# Reading a minibinder's interface with a bacterial aldo-keto reductase

The surface our binder covers on this bacterial aldo-keto reductase comprises an exposed strand edge, the helices beside it and several loops. The binder, a 67-residue miniprotein, pairs its first strand with that edge and rests its other strands and its helix against the neighbouring surface.

Target sequence: MAYGGAETSQAINTIHAAMDMGVTFLDTAEVYGPFDNEVLVGKAIKGFRDKVQIATKFGFRILPTGQGLERMAGVDSRPAHIRESVEGSLKRLNVETIDLLYQHRVDPAVPVEEVVGTMADLVKEGKIRHIGLSEVSAQTLRRACKVHPIAAVQTEYSLWSREPEGGILHTCRELGSALCHTARLAAAS

Starting binder: MSLPLILRDDDGSSVFYLNLESEGGRVRVTFENPSLAERRRATVDAPPSDDSDEARRSVKDALREAR

Predicted complex (target, then binder):
Amino acid sequence: MAYGGAETSQAINTIHAAMDMGVTFLDTAEVYGPFDNEVLVGKAIKGFRDKVQIATKFGFRILPTGQGLERMAGVDSRPAHIRESVEGSLKRLNVETIDLLYQHRVDPAVPVEEVVGTMADLVKEGKIRHIGLSEVSAQTLRRACKVHPIAAVQTEYSLWSREPEGGILHTCRELGSALCHTARLAAAS
Amino acid sequence: MSLPLILRDDDGSSVFYLNLESEGGRVRVTFENPSLAERRRATVDAPPSDDSDEARRSVKDALREAR
Repeated sequence: MAYGGAETSQAINTIHAAMDMGVTFLDTAEVYGPFDNEVLVGKAIKGFRDKVQIATKFGFRILPTGQGLERMAGVDSRPAHIRESVEGSLKRLNVETIDLLYQHRVDPAVPVEEVVGTMADLVKEGKIRHIGLSEVSAQTLRRACKVHPIAAVQTEYSLWSREPEGGILHTCRELGSALCHTARLAAAS
Repeated sequence: MSLPLILRDDDGSSVFYLNLESEGGRVRVTFENPSLAERRRATVDAPPSDDSDEARRSVKDALREAR
């Protein structure tokens, strides 16, 4: 469901208030909404692109119809889909370059080396600046780093999660990747 | 509608989970700081679109409280 006009203005004003306080790294995702979060962020940063850093995420397959979470249909990180997702994100965010792009979830059908290789091509093309991985093991991070530096690893820290899997914190420190924690607000249980 | 967003300070020292919940033409804003043991959070109704100093201050105060 898309925001109404008044709700959109209130959300943009909230993002601007955060930016006024020096909170200028905005981390969104293609699946949020889906799509609507990136559109909102794109509206909020119009005229402020040089004041913010933008991160987003790809890797869920999103059905063309449905509402909200109904549209999520598994993962898809095949090279062609990665490119399709990034082109869509660039358009919705209305930016020429994404500062940090995450793979949102591992796709078991696609080796991380192939995923990171595709992302590295996008770096070379100027469409993304830095590569991140979300919810990956230390072993996956080591494999990925052999292909291209991984700037950040995002992992969930919540009441429902334990410490990051397999010594990921140690491995991030060893490999020079930033470890970024997220919290999940409680969903309707 | 729920719109999650992760925010960081410009020096990278703090991380905030921002949730924008929309219902009935109003947007409720929650800031949560996941890096603290108490998981500090603050909730406020978003300012009106006509943007007053008071309304903007209430959002900034909520963010400051969560920081």

All structures and outcomes here come from computation, not from experiment. Each candidate is compared with the working design, the best so far, and every swap is in the binder.

## 1. Position 4

Does the proline 4 to phenylalanine candidate still hold onto the target as well as before? Yes, and it is predicted to hold even better.

Both residues, in the first strand, lie against target Tyr32 and make a backbone hydrogen bond to target Asn37. Binder Met1 gains target Glu7, while binder Leu3 loses target Tyr3. An aromatic ring may suit Tyr32 better, and removing proline may relax the strand. We keep Phe4.

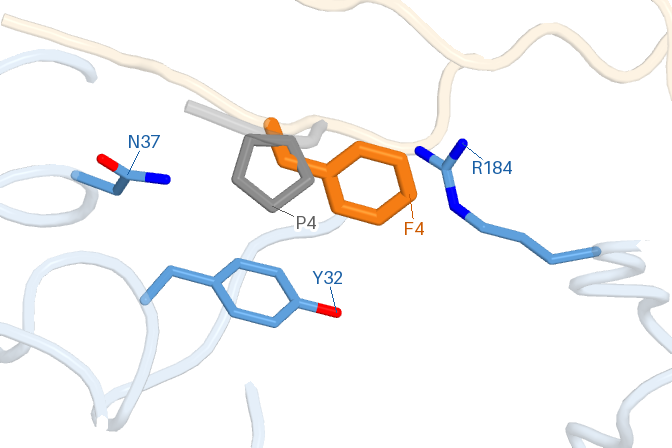
Proline 4 to phenylalanine, with the old side chain gray, the new one orange, and target Tyr32, Asn37 and Arg184 blue. These views use one predicted model apiece and draw its polar contacts as dashes; the description keeps to bonds found in a majority of the models.

## 2. Positions 10 and 17

How do aspartate 10 to alanine and tyrosine 17 to arginine affect recognition of the target? Predicted recognition looks essentially the same.

Loop position 10 keeps its backbone hydrogen bond to target Gly22, which needs no particular side chain. Second-strand Arg17 still touches target Ala183 but loses tyrosine's hydrogen bonds to that loop, and binder Leu20 and Val29 leave target Thr14. Neither swap is kept.

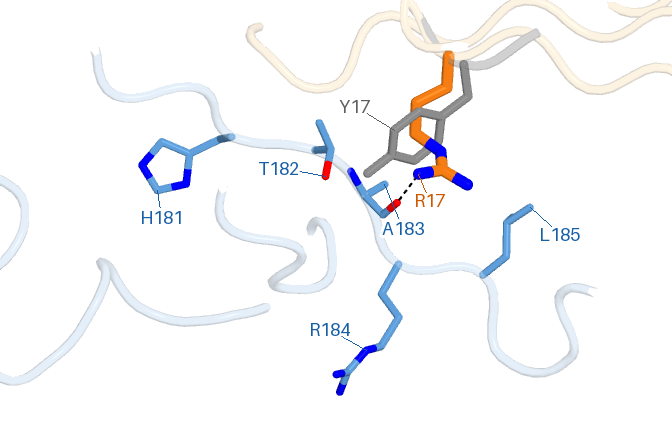
Tyrosine 17 to arginine, beside target residues His181 through Leu185.

## 3. Position 5

What's the verdict on leucine 5 to tyrosine? Strongly unfavourable, with far weaker predicted binding.

First-strand Leu5 nestles among target Ile15, Thr28 and Val41. The candidate cannot be placed reliably, so its contacts are unknown, but this largely nonpolar pocket may not accommodate a bulky ring with a hydroxyl. Leucine stays.

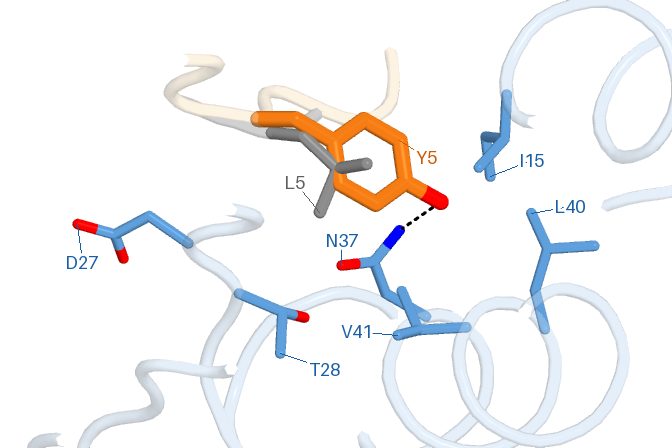
Leucine 5 to tyrosine, among target Ile15, Thr28 and Val41.

## 4. Position 34

With proline 34 to isoleucine, does the binder hold on as well as before? Yes, and the modelled hold improves.

This loop residue initially grazes target His181 and Ala183, and afterwards Thr182 and Ala183. Such faint contacts do not explain the gain, though the loop may settle more easily without proline. Ile34 joins the working design.

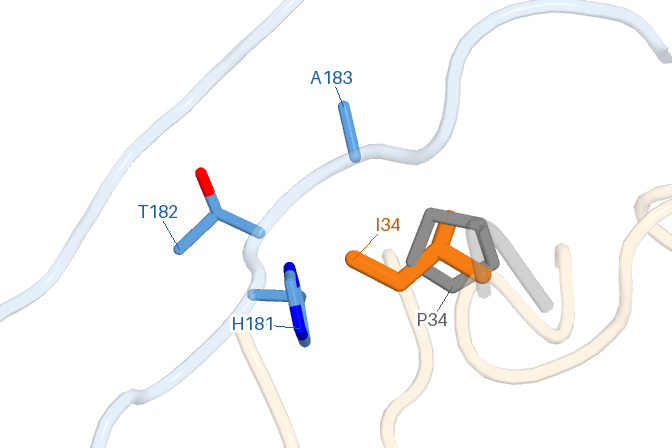
Proline 34 to isoleucine, near target His181, Thr182 and Ala183.

## 5. Positions 9 and 39

Can you work out what aspartate 9 to arginine and arginine 39 to proline do to recognition? Predicted recognition suffers.

First-strand Asp9 only brushes target Gly22 and Val23, whereas Arg9 hydrogen-bonds to the backbone of target Met21. In a binder loop, Pro39 gives up arginine's light contact with target Tyr157 and Arg184. We cannot separate the two effects, but a new hydrogen bond evidently guarantees nothing. The pair is set aside.

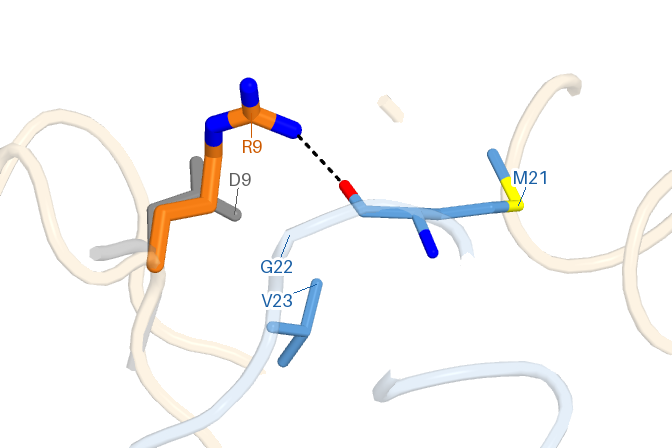
Aspartate 9 to arginine, beside target Met21, Gly22 and Val23.

## 6. Position 9

How should we judge aspartate 9 to methionine? Neutral: computed binding is unchanged.

Methionine settles against target Gly22 and Val23, which aspartate scarcely reaches, while binder Ala46 loses target Gln10. The added nonpolar contact may be too shallow to matter. Asp9 remains.

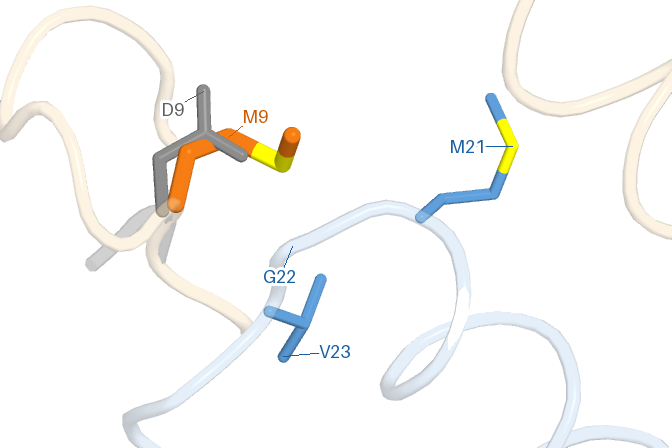
Aspartate 9 to methionine, with target Met21, Gly22 and Val23.

## 7. Position 5

Does the hold survive leucine 5 to proline? No, it is predicted to be far weaker.

No dependable bound arrangement emerges. Proline has less reach toward target Ile15, Thr28 and Val41, and it tends to distort strands. Taken with tyrosine, this suggests a pocket suited to leucine's size and shape, and leucine stays.

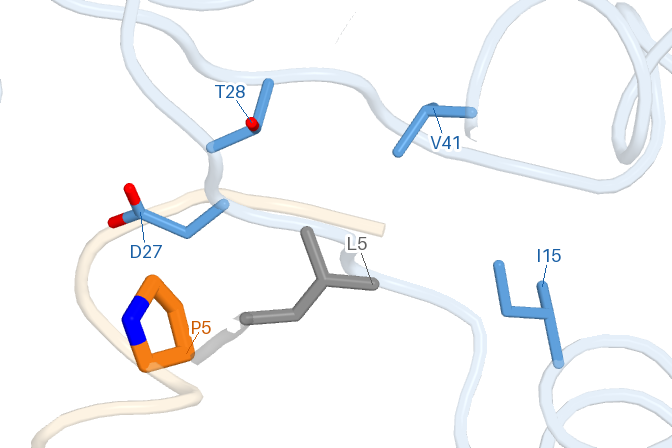
Leucine 5 to proline, overlaid on the working design's pose, with target Ile15, Thr28 and Val41.

## 8. Position 27

What does valine 27 to leucine do to recognition? In the prediction, essentially nothing.

This third-strand residue keeps target Gln10 and trades target Glu7 for Ala11, while binder Ser22 stops leaning on that glutamate. The longer side chain seems merely to redistribute contact, so we retain valine.

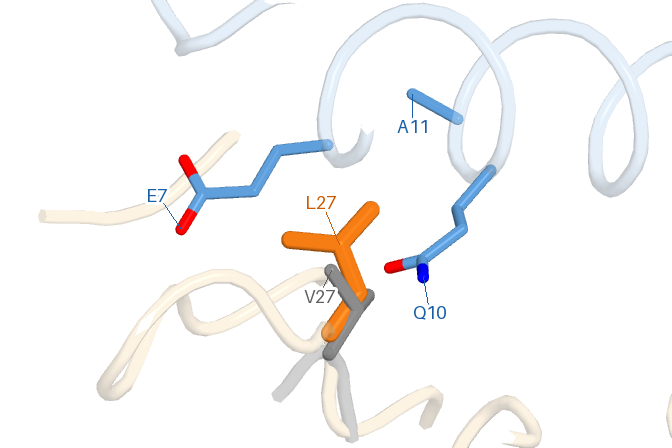
Valine 27 to leucine, near target Glu7, Gln10 and Ala11.

## 9. Positions 17 and 63

What's the verdict on tyrosine 17 to histidine with leucine 63 to valine? Neutral, with predicted binding unchanged.

His17 touches target Ala183 but lacks tyrosine's hydrogen bond to the backbone of target Thr182. On the binder's helix, Val63 keeps target Met21 and loses target Ala18. Binder Phe31 picks up that alanine, perhaps compensating. Neither swap goes forward.

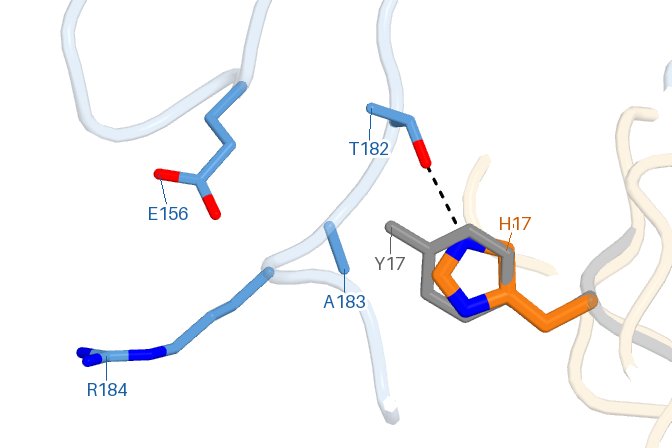
Tyrosine 17 to histidine, beside target Thr182, Ala183 and Arg184.

## 10. Position 36

Does the leucine 36 to aspartate candidate hold on as well as before? Yes, just as well, by computation.

Neither side chain at this loop position makes lasting contact with the target, which probably explains why adding a charge matters so little. The working design stands.

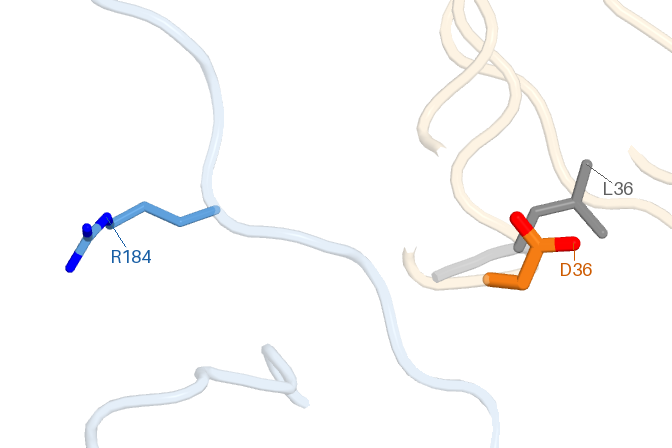
Leucine 36 to aspartate, shown with target Arg184.

## 11. Positions 6 and 63

How does recognition respond to isoleucine 6 to valine plus leucine 63 to threonine? It is predicted to suffer greatly.

Binder Ile6 meets target Asp27 through both packing and a backbone hydrogen bond, while binder Leu63 covers target Ala18 and Met21. The candidate's placement is uncertain. Shortening one side chain and putting a hydroxyl against a nonpolar patch could each contribute. Both swaps are dropped.

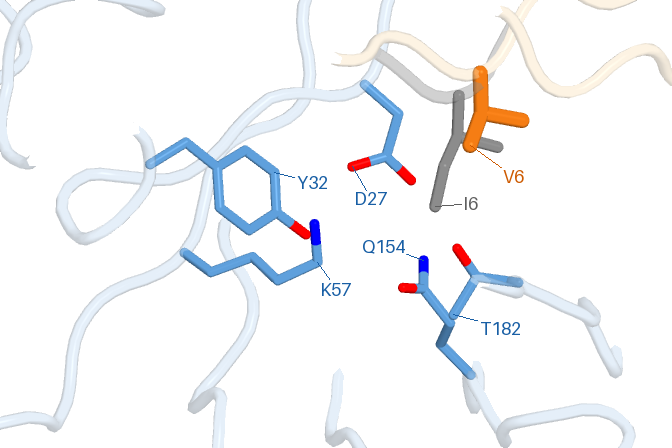
Isoleucine 6 to valine, among target Asp27, Tyr32 and Thr182.

## 12. Position 17

Where do we land on tyrosine 17 to serine? Neutral: modelled binding is about the same.

Serine loses the hydrogen bond to target Thr182's backbone and only skims target Ala183. Tyrosine's contacts apparently add little, but with no gain from the swap, it stays.

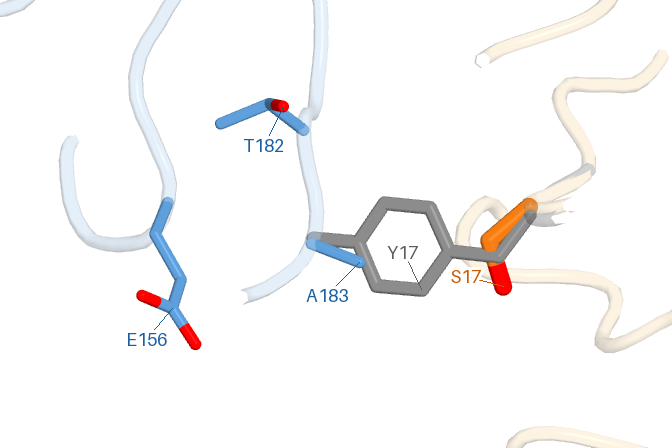
Tyrosine 17 to serine, near target Glu156, Thr182 and Ala183.

## 13. Positions 7 and 17

After leucine 7 to glutamine and tyrosine 17 to phenylalanine, is the hold as good? No, it is expected to be far poorer.

The candidate has no trustworthy position on the target. First-strand Leu7 ordinarily rests on target Val23, a poor partner for a polar amide. Phe17 lacks the hydroxyl that bonds to target Thr182, but serine's result suggests that bond is dispensable. Glutamine is thus the likelier cause, though untested alone. We keep neither.

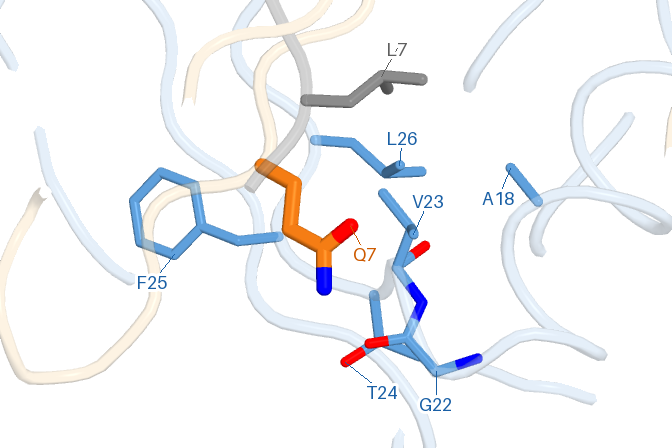
Leucine 7 to glutamine, overlaid on the working design's pose, with target Ala18, Val23 and Leu26.

## 14. Position 6

What effect does isoleucine 6 to leucine have on recognition? Computed recognition suffers.

Leucine preserves the backbone hydrogen bond and packing with target Asp27, and elsewhere binder Ala46 loses target Gln10, so the contacts explain little. Isoleucine branches close to the backbone, which favours strands and may help here. It stays.

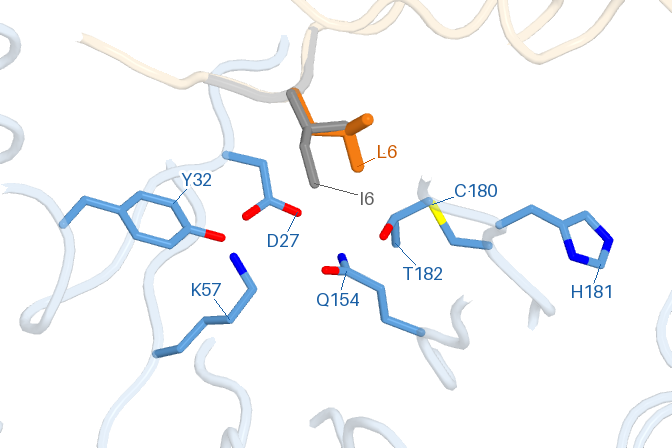
Isoleucine 6 to leucine, among target Asp27, Lys57, Gln154 and Thr182.

## 15. Positions 39 and 55

What's the verdict on arginine 39 to proline with alanine 55 to phenylalanine? Favourable: predicted binding improves.

On the binder's helix, Ala55 has no stable partner, whereas Phe55 reaches target Gln10 and Asn13. Binder Arg56 shifts from target Ala17 to Asn13, binder Val27 loses target Glu7, and binder Ala46 loses target Gln10. Pro39 again forfeits faint contact with target Tyr157 and Arg184. A broad ring against two amide side chains is a plausible benefit, but neither swap is tested alone. Both enter the working design.

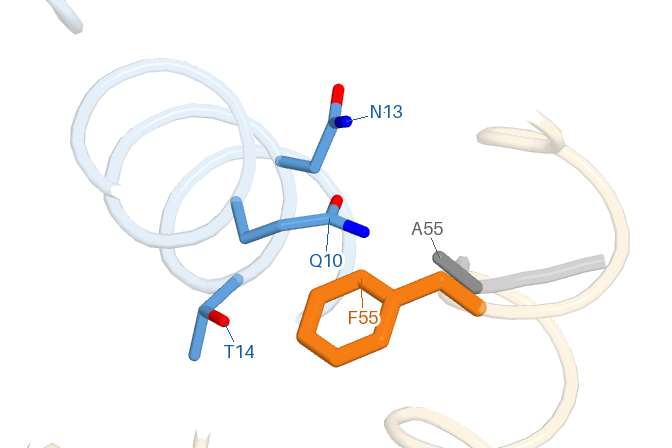
Alanine 55 to phenylalanine, beside target Gln10, Asn13 and Thr14.

## 16. Positions 8 and 9

Does the binder hold as well with arginine 8 to methionine and aspartate 9 to leucine? Yes, about as well, in the model.

Met8 keeps arginine's backbone hydrogen bonds to target Thr24 and Phe25 and still lies against the latter. Leu9 sits more closely on target Gly22 and Val23. Binder Met1 gains target Thr8, while binder Tyr17 loses contacts with target Thr182 and Ala183. The preserved strand pairing may be what counts. Neither swap is adopted.

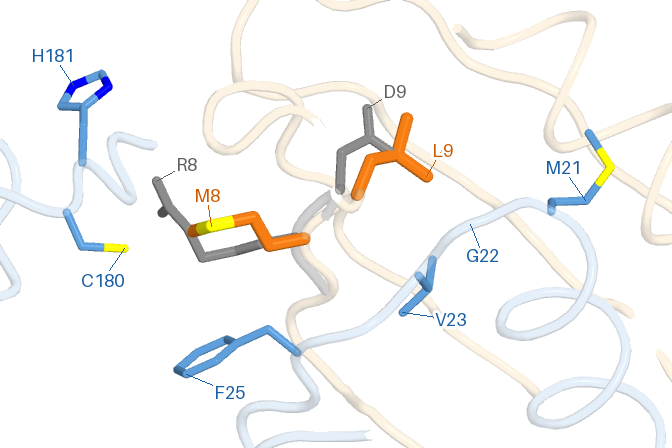
Arginine 8 to methionine and aspartate 9 to leucine, with target Gly22, Val23 and Phe25.

## 17. Position 17

How does tyrosine 17 to arginine, on its own, affect recognition? Predicted recognition looks much the same.

Arginine abandons the packing and hydrogen bonds with target Thr182 and Ala183 and just grazes target Arg184. Once more those contacts seem optional, and the working design stands.

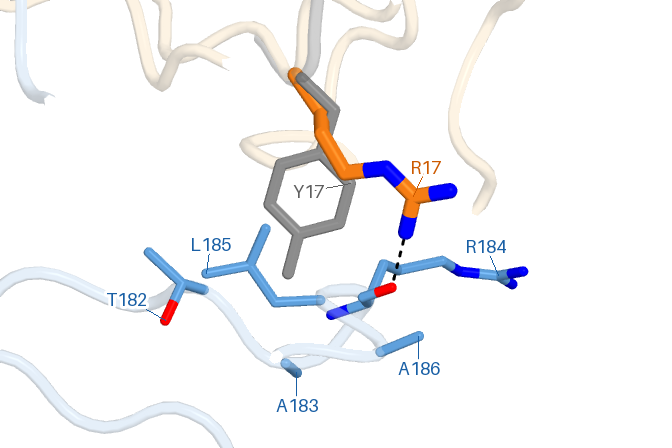
Tyrosine 17 to arginine, beside target residues Thr182 through Ala186.

## What does this target want?

The best design of the series carries Phe4, Ile34, Pro39 and Phe55. Its predicted binding is far better than the start's, and its interface is modelled with confidence.

Final binder: MSLFLILRDDDGSSVFYLNLESEGGRVRVTFENISLAEPRRATVDAPPSDDSDEFRRSVKDALREAR

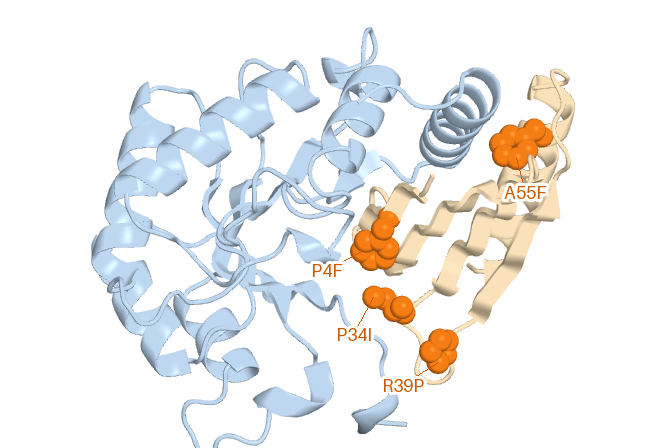
The final complex, with the target pale blue, the binder pale orange and side chains that differ from the start as orange spheres.

The predictions favour a binder whose positions 6, 8 and 10 pair through the backbone with the target's stretch from Gly22 to Asp27. Along the binder's first strand, they prefer well-fitted aliphatic side chains: Leu5 among target Ile15, Thr28 and Val41, isoleucine over leucine at position 6, and probably Leu7 against target Val23.

Around that core, they favour Phe4 beside target Tyr32, isoleucine at loop position 34, and Phe55 against target Gln10 and Asn13, in company with Pro39. Position 63 probably does best staying nonpolar against target Met21. Binder positions 17, 27 and 36 look tolerant, and nonpolar side chains at position 9 bring no predicted gain.

The predictions argue against tyrosine or proline at position 5 and, less certainly because the swaps come in pairs, against polar residues at 7 and 63, valine at 6 and arginine at 9.